A lysine in a surface loop of PrtN, the pyocin activator protein of Gammaproteobacteria, marks the spot where the heavy and light chains of this antibody Fv meet on the target. Nothing here is measured at the bench: the structures are predictions, and each change in binding is judged by computation.

Target: MFLLMAEFETSDIPLEKIAEKYLGISIELANKRANAGKLPIPSFRAADSNKAPRLVHVKDLADYLDQRTAAAREEFKQVNS

Starting Fv: VH: QVQLVQSGAEVKKPGASVKVSCKASGYTFTLAYVHWVRQAPGQGLEWMGRIDVLLDTTKYAPRLQDRVTMTRDTSTSTVYMELSSLRSEDTAVYYCARQGFLGFDGINVWGQGTTVTVSS VL: DVVMTQSPLSLPVTLGQPASISCKSSQSLDKDDGFALLNWFQQRPGQSPRRLIYKVSDRASGVPDRFSGSGSGTDFTLKISRVEAEDVGVYYCMQDEFSYDTFGQGTRLEIK

Predicted complex (target, then binder):
Amino acid sequence: MFLLMAEFETSDIPLEKIAEKYLGISIELANKRANAGKLPIPSFRAADSNKAPRLVHVKDLADYLDQRTAAAREEFKQVNS
Amino acid sequence: QVQLVQSGAEVKKPGASVKVSCKASGYTFTLAYVHWVRQAPGQGLEWMGRIDVLLDTTKYAPRLQDRVTMTRDTSTSTVYMELSSLRSEDTAVYYCARQGFLGFDGINVWGQGTTVTVSS
Amino acid sequence: DVVMTQSPLSLPVTLGQPASISCKSSQSLDKDDGFALLNWFQQRPGQSPRRLIYKVSDRASGVPDRFSGSGSGTDFTLKISRVEAEDVGVYYCMQDEFSYDTFGQGTRLEIK
Repeated sequence: MFLLMAEFETSDIPLEKIAEKYLGISIELANKRANAGKLPIPSFRAADSNKAPRLVHVKDLADYLDQRTAAAREEFKQVNS
Repeated sequence: QVQLVQSGAEVKKPGASVKVSCKASGYTFTLAYVHWVRQAPGQGLEWMGRIDVLLDTTKYAPRLQDRVTMTRDTSTSTVYMELSSLRSEDTAVYYCARQGFLGFDGINVWGQGTTVTVSS
Repeated sequence: DVVMTQSPLSLPVTLGQPASISCKSSQSLDKDDGFALLNWFQQRPGQSPRRLIYKVSDRASGVPDRFSGSGSGTDFTLKISRVEAEDVGVYYCMQDEFSYDTFGQGTRLEIK
């Protein structure tokens, strides 16, 4: 978690900043999925407007990445057992 | 290889409930949506809803939201769909279908289907 | 709700002929200056559906290149350049753009 805060310098991170690096998708697809409730990280608009940028709380991003890491470790154990 | 294996056929009376299971393998279970889609005899596909397996949250088709419940059990890599207050028009083949989180490109794997027959 | 309308609902085709299936949505699927999330599925007799096309035009793994998808906005098309006997079945479009997913009614492809 603190490494993500160091990278982004805030606790609420623009979805634009994480879409490609952490979700592997364009910001356009990420917004489309988020608008439809089809993104596995909670997000919210910065203001009461559909045009306001989406933000992700750093804890929710960290929780998602922890699940990705846990899945990779479990796969590694199964392949090497 | 990604696989979804569903529970066997069920025969139910009107007013009962049915709970269909869908066991996943070949992928990280929590990193997906699982959808449920049904098909009445001779009819098209009807989307029933989905479960976000990571967040344990659901979205149901408005027509069914009062009667359908979707759950997951991470210890067995299994999702469940329960439909209550069954009617004869609920007779259908029920499919689970997976949508992975990588690429977010939609449903890409289907279970074999579970026939549910509702008869008096 | 987004309604997906397919035409024709029944499509008899001679082997080796091209086939074309239309899918129209009641709302634009690409109004956010992106791309449409429109999928095509094939259901052979007695089988589960399988994905043919996603994101309008991307073929799924193992799908022959005689299948192609195109379209934008509200109008989408699945084409089979040369119909083979194994192509018999029902074809469904599905929009994946919004919170509720919806299927077209299906198009039954038969060899005449």

That lysine is K38. Antibody residues are labelled heavy or light, unlabelled residues are the target's, and numbering is sequential along each chain. Each mutant is built on and compared with the reference, the best design so far.

## Mutant 1

Heavy T30 grazes Q67, while heavy Y33 lies against K38 and hydrogen-bonds to the K38 and L39 backbone. What does heavy T30L + Y33F do in CDR-H1?

Predicted affinity increases, and this becomes the reference. Heavy F33 still meets K38, while heavy L30 has no lasting contact. The tyrosine hydroxyl appears dispensable, but the contacts do not explain the gain.

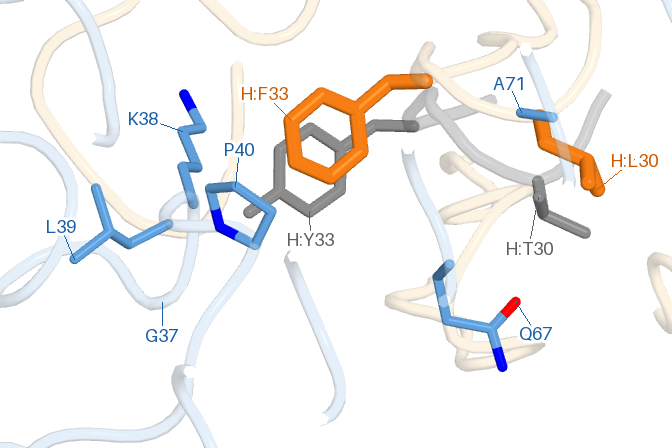
Heavy T30L + Y33F near K38, L39 and Q67, with old side chains gray, new ones orange and target residues blue. Throughout, dashed lines are the polar contacts of just the one model drawn; the description keeps to bonds found in a majority of the models.

## Mutant 2

Heavy R50 presses against K38 despite their like charges, and heavy G103 skims I25, L29 and R33. How does heavy R50E + G103I fare?

It ranks far lower, with no reliable binding pose. An acid facing lysine sounds favorable, but lost arginine packing or added CDR-H3 bulk may outweigh it.

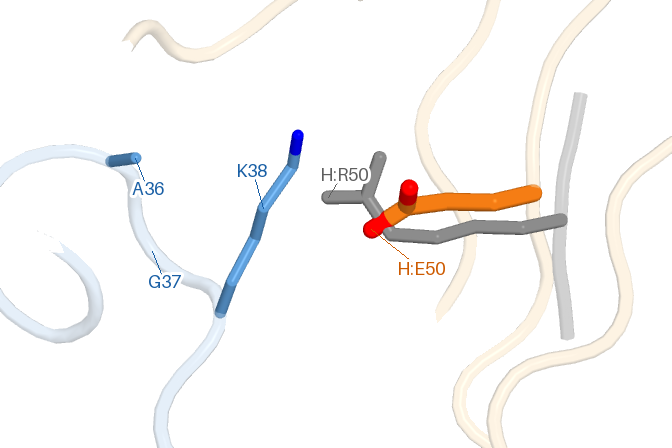
Heavy R50E beside A36, G37 and K38.

## Mutant 3

Heavy T28 touches A71 and hydrogen-bonds to E75; heavy F33 rests on K38. What follows from heavy T28W + F33D?

The mutant is a much poorer predicted binder and cannot be placed confidently. Aspartate may be a poor cover for the lysine's hydrocarbon stem, or tryptophan may crowd the helix.

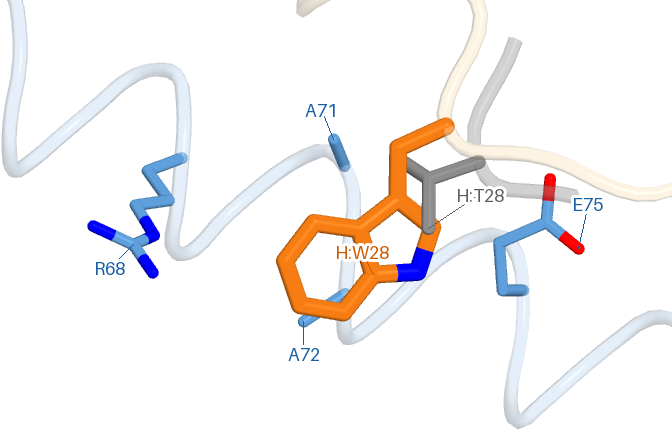
Heavy T28W near A71 and E75.

## Mutant 4

Light L37 and light E97 both contact K32, the latter through a salt bridge. What about light L37Q + E97Q?

Predicted affinity decreases sharply, leaving the pose uncertain. Losing a nonpolar neighbor, a countercharge or both around K32 is a plausible cause.

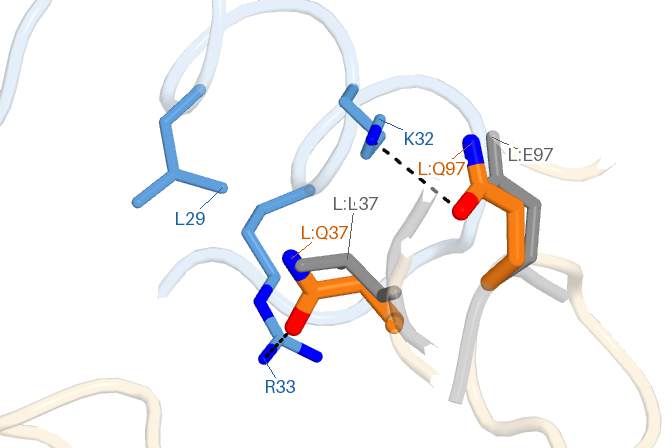
Light L37Q + E97Q with L29, K32 and R33.

## Mutant 5

In CDR-H3, heavy L102 sits on L23 and I25, and heavy G103 brushes I25, L29 and R33. Does heavy L102I + G103V matter?

The pair is predicted to be tolerated, and the reference stays. Both new residues make little or no contact, but heavy F104 gains I25, perhaps compensating.

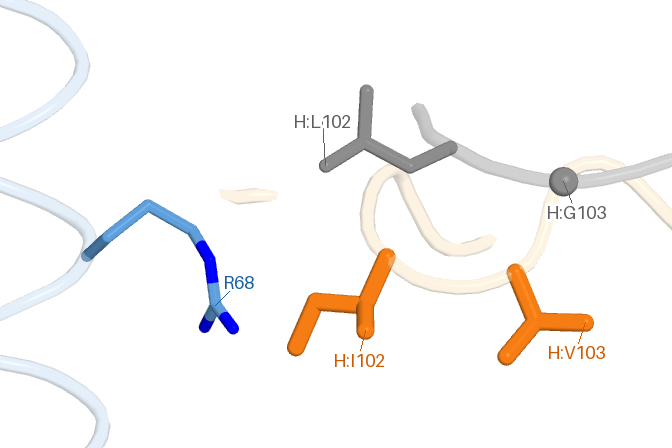
Heavy L102I + G103V near R68, with the old binder overlaid on the new pose.

## Mutant 6

Heavy F33 and heavy R50 both lean on K38. What happens with heavy F33H + R50H?

This is predicted to be severely damaging, and no trustworthy pose emerges. Histidines, smaller and mostly neutral but polar, may fail to reproduce the packing around the lysine.

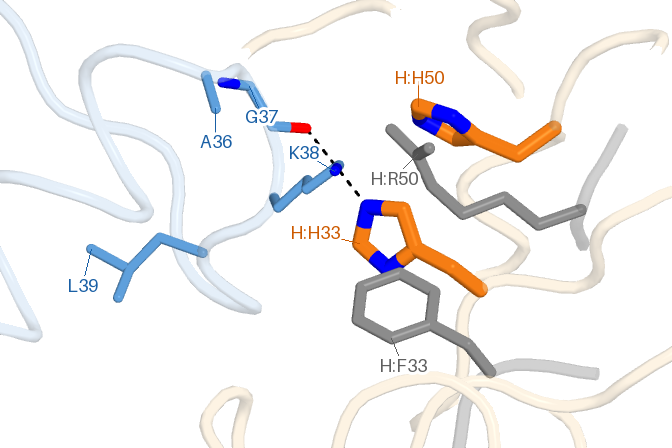
Heavy F33H + R50H beside A36 through L39.

## Mutant 7

Heavy F101 covers P40, while heavy G103 only skirts I25, L29 and R33. Where does heavy F101N + G103S rank?

It ranks about level with the reference, which is kept. Heavy N101 scarcely reaches K38 and P40, but heavy S103 adds a backbone hydrogen bond with R33, possibly an even trade.

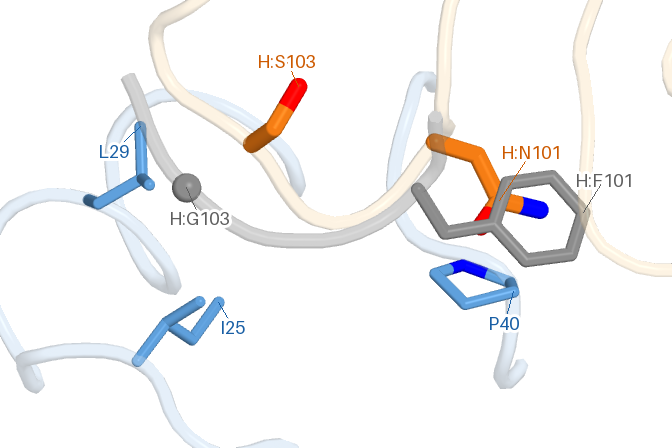
Heavy F101N + G103S with I25, L29 and P40.

## Mutant 8

Heavy L55 in CDR-H2 just reaches P40, which heavy F101 contacts more fully. What is the effect of heavy L55F + F101T?

The mutant ranks higher and becomes the reference. Heavy F55 spreads over I41, P42 and D60, while heavy T101 retains P40. Heavy Y27, L30 and L31 gain target A71, Q67 and Y64, respectively. The new ring probably fills surface that leucine misses, though neither mutation is tested alone.

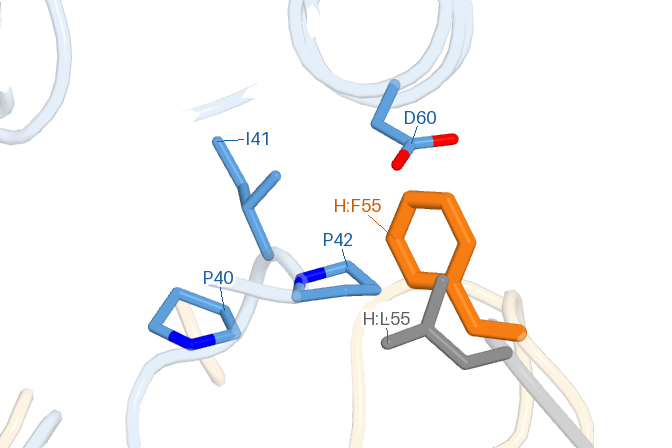
Heavy L55F near I41, P42 and D60, with the old binder overlaid on the new pose.

## Mutant 9

Heavy D52 grazes L39 and P40; light D96 forms salt bridges and backbone hydrogen bonds with R33 and K38. How does heavy D52F + light D96L compare?

Predicted affinity hardly moves, so the reference stands. Heavy F52 settles on P40, and light L96 keeps only the backbone bond with K38. New packing may offset the lost charge pairing.

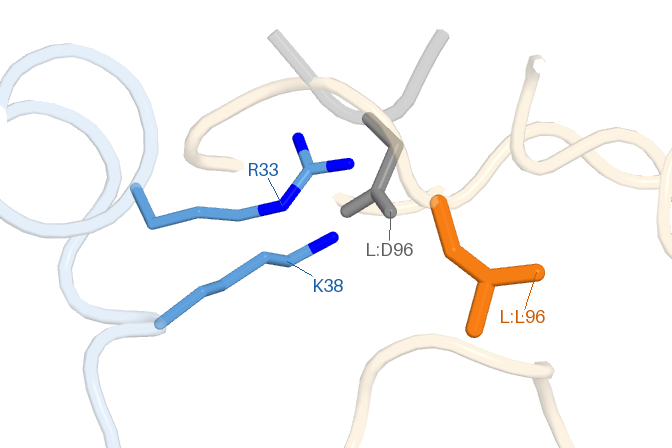
Light D96L beside R33 and K38.

## Mutant 10

Heavy Y27 contacts A71 and E74. Heavy R50 lies along K38 and hydrogen-bonds to the A36 and G37 backbone. What does heavy Y27H + R50D do?

It is a poorer predicted binder. Heavy H27 keeps only E74, and heavy D50 has no stable contact, even with K38. Every mutant replacing this arginine ranks lower, suggesting that reach and backbone bonding outweigh repulsion, although each carries another mutation.

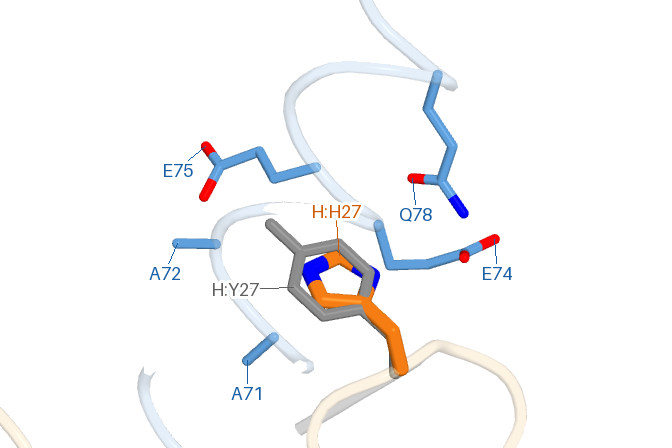
Heavy Y27H near A71, E74 and Q78.

## Mutant 11

Light L29 makes a backbone hydrogen bond with K32, the salt-bridge partner of light E97. What comes of light L29I + E97G?

Predicted affinity decreases. Light I29 preserves its bond, but light G97 makes only glancing contacts, and light D96 loses its bridge to K38. Weaker charge pairing seems the likely cause.

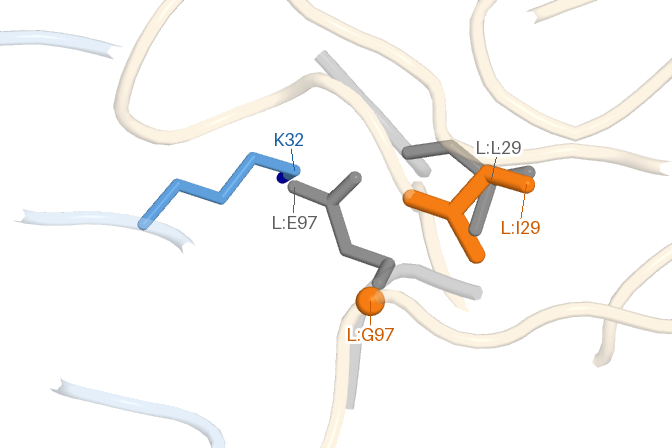
Light L29I + E97G around K32.

## Mutant 12

Heavy L30 touches Q67, and heavy L54 spans Y64 and Q67. How does heavy L30Q + L54W fare?

It ranks far lower. Both new residues contact Q67, but heavy W54 misses Y64, and heavy Y27 loses its packing against A71 and E74. The fit along this helix may be sensitive to added bulk or polarity.

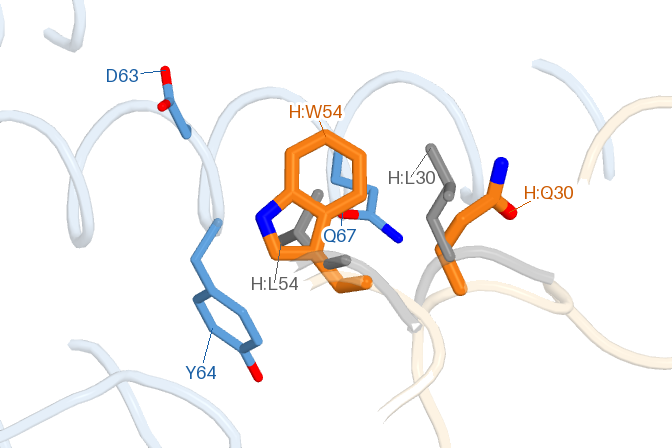
Heavy L30Q + L54W with D63, Y64 and Q67.

## Mutant 13

Heavy F104 contacts L23, I25 and P40, with a backbone bond to R33. Light F35 lies across E28, L29 and K32. What about heavy F104L + light F35I?

The ranking is essentially unchanged, and the reference remains. Heavy L104 now packs against L29 and R33, while light I35 retains just a backbone bond with K32. Neither ring appears essential.

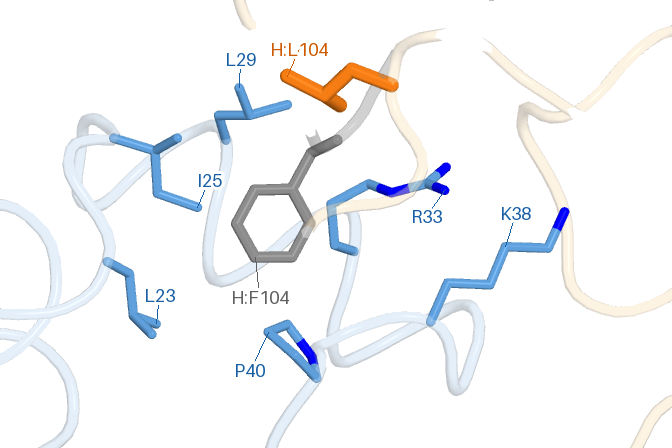
Heavy F104L among I25, L29, R33 and P40.

## Mutant 14

Heavy F104 starts with those same contacts, and light S99 hydrogen-bonds to the A36 backbone. What does heavy F104L + light S99A change?

This pair is predicted to be tolerated but is not carried forward. Heavy L104 meets R33 and light A99 rests on A36, so simple packing may substitute for the serine's bond.

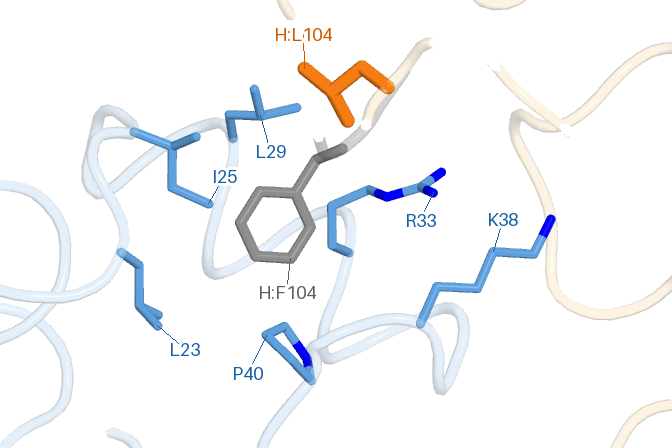
Heavy F104L with L23, I25, R33 and P40.

## Mutant 15

Light F35 covers E28, L29 and K32, and light D96 pairs with R33 and K38. Where does light F35Y + D96L rank?

It ranks lower. Light Y35 merely brushes R33, light L96 keeps only a backbone bond with K38, and light L37 loses K32. Since light D96L is tolerated in mutant 9, the hydroxyl may be unsettling CDR-L1, or the missing salt bridges may go uncompensated here.

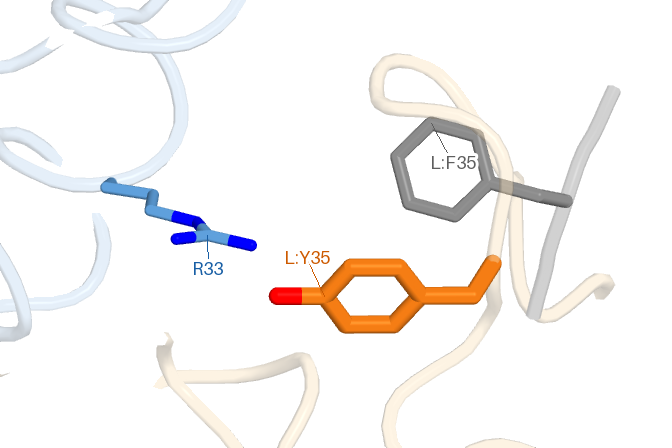
Light F35Y near R33, with the old binder overlaid on the new pose.

## Mutant 16

Heavy D52 skims L39 and P40, while light L37 contacts L29, K32 and R33. What follows from heavy D52N + light L37F?

The pair is predicted to be advantageous and becomes the reference. Heavy N52 hydrogen-bonds to the P40 backbone, light F37 keeps the leucine's partners, and heavy L102 gains P40. An amide can donate a hydrogen bond where a carboxylate cannot, and a ring offers more surface; either could explain the gain.

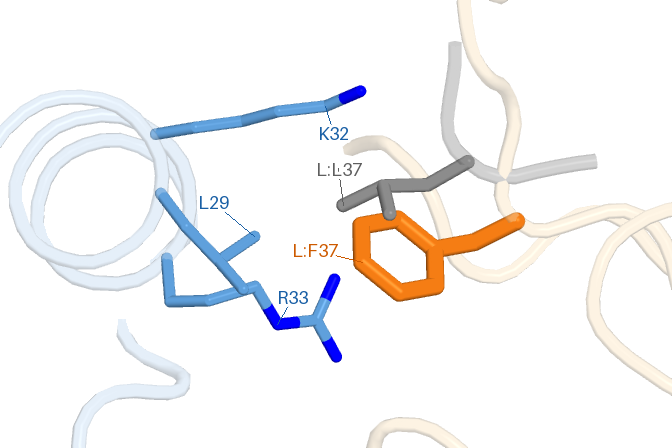
Light L37F against L29, K32 and R33.

## Mutant 17

Neither heavy T28 nor light K31 now holds a lasting target contact. Does heavy T28A + light K31S make a difference?

Predicted affinity stays about the same, and the reference is retained. Heavy A28 remains out of contact and light S31 grazes K32. Both positions seem peripheral, although light F35 and light F37 lose contacts with K32.

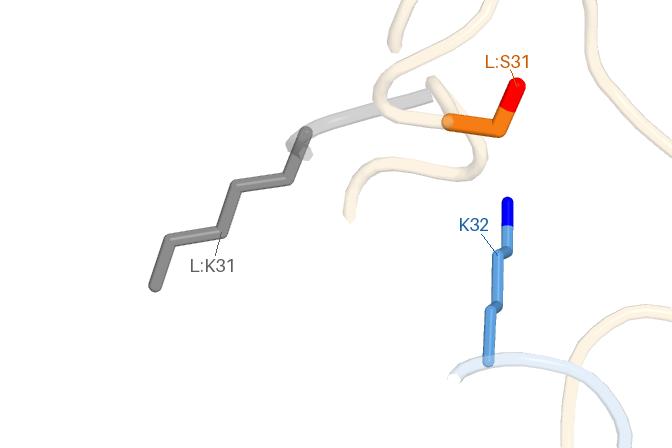
Light K31S near K32, with the old binder overlaid on the new pose.

## What PrtN wants from a binder

The best design is mutant 16, carrying heavy T30L + Y33F + D52N + L55F + F101T and light L37F. It ranks far higher than the start, and its interface is predicted with moderate confidence.

Final Fv: VH: QVQLVQSGAEVKKPGASVKVSCKASGYTFLLAFVHWVRQAPGQGLEWMGRINVLFDTTKYAPRLQDRVTMTRDTSTSTVYMELSSLRSEDTAVYYCARQGTLGFDGINVWGQGTTVTVSS VL: DVVMTQSPLSLPVTLGQPASISCKSSQSLDKDDGFAFLNWFQQRPGQSPRRLIYKVSDRASGVPDRFSGSGSGTDFTLKISRVEAEDVGVYYCMQDEFSYDTFGQGTRLEIK

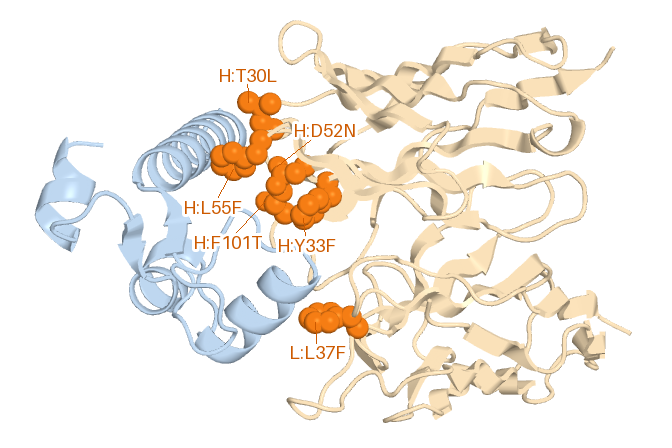
The final complex, with the target pale blue, the binder pale orange and side chains that differ from the start as orange spheres.

Because the mutations come in pairs, preferences at single positions are inferences. Around K38, the predictions favor an aromatic ring at heavy 33 and the long arginine at heavy 50, with countercharge from light D101 and the sometimes replaceable light D96. Around K32, they favor acidic light D33 and light E97, plus a hydrophobic residue at light 37.

The P40 to P42 loop suits a hydrogen-bond donor at heavy 52 and phenylalanine at heavy 55. The helix from Y64 to Q78 suits heavy Y27 and leucines at heavy 30, 31 and 54. Heavy 101 to 104 accept several substitutions.

The predictions argue against acids or histidine at heavy 33 and 50, removing the charge of light E97, and pairing a polar heavy 30 with a bulky heavy 54. Overall, they favor packing against the target's lysines while the light chain supplies the opposing charge.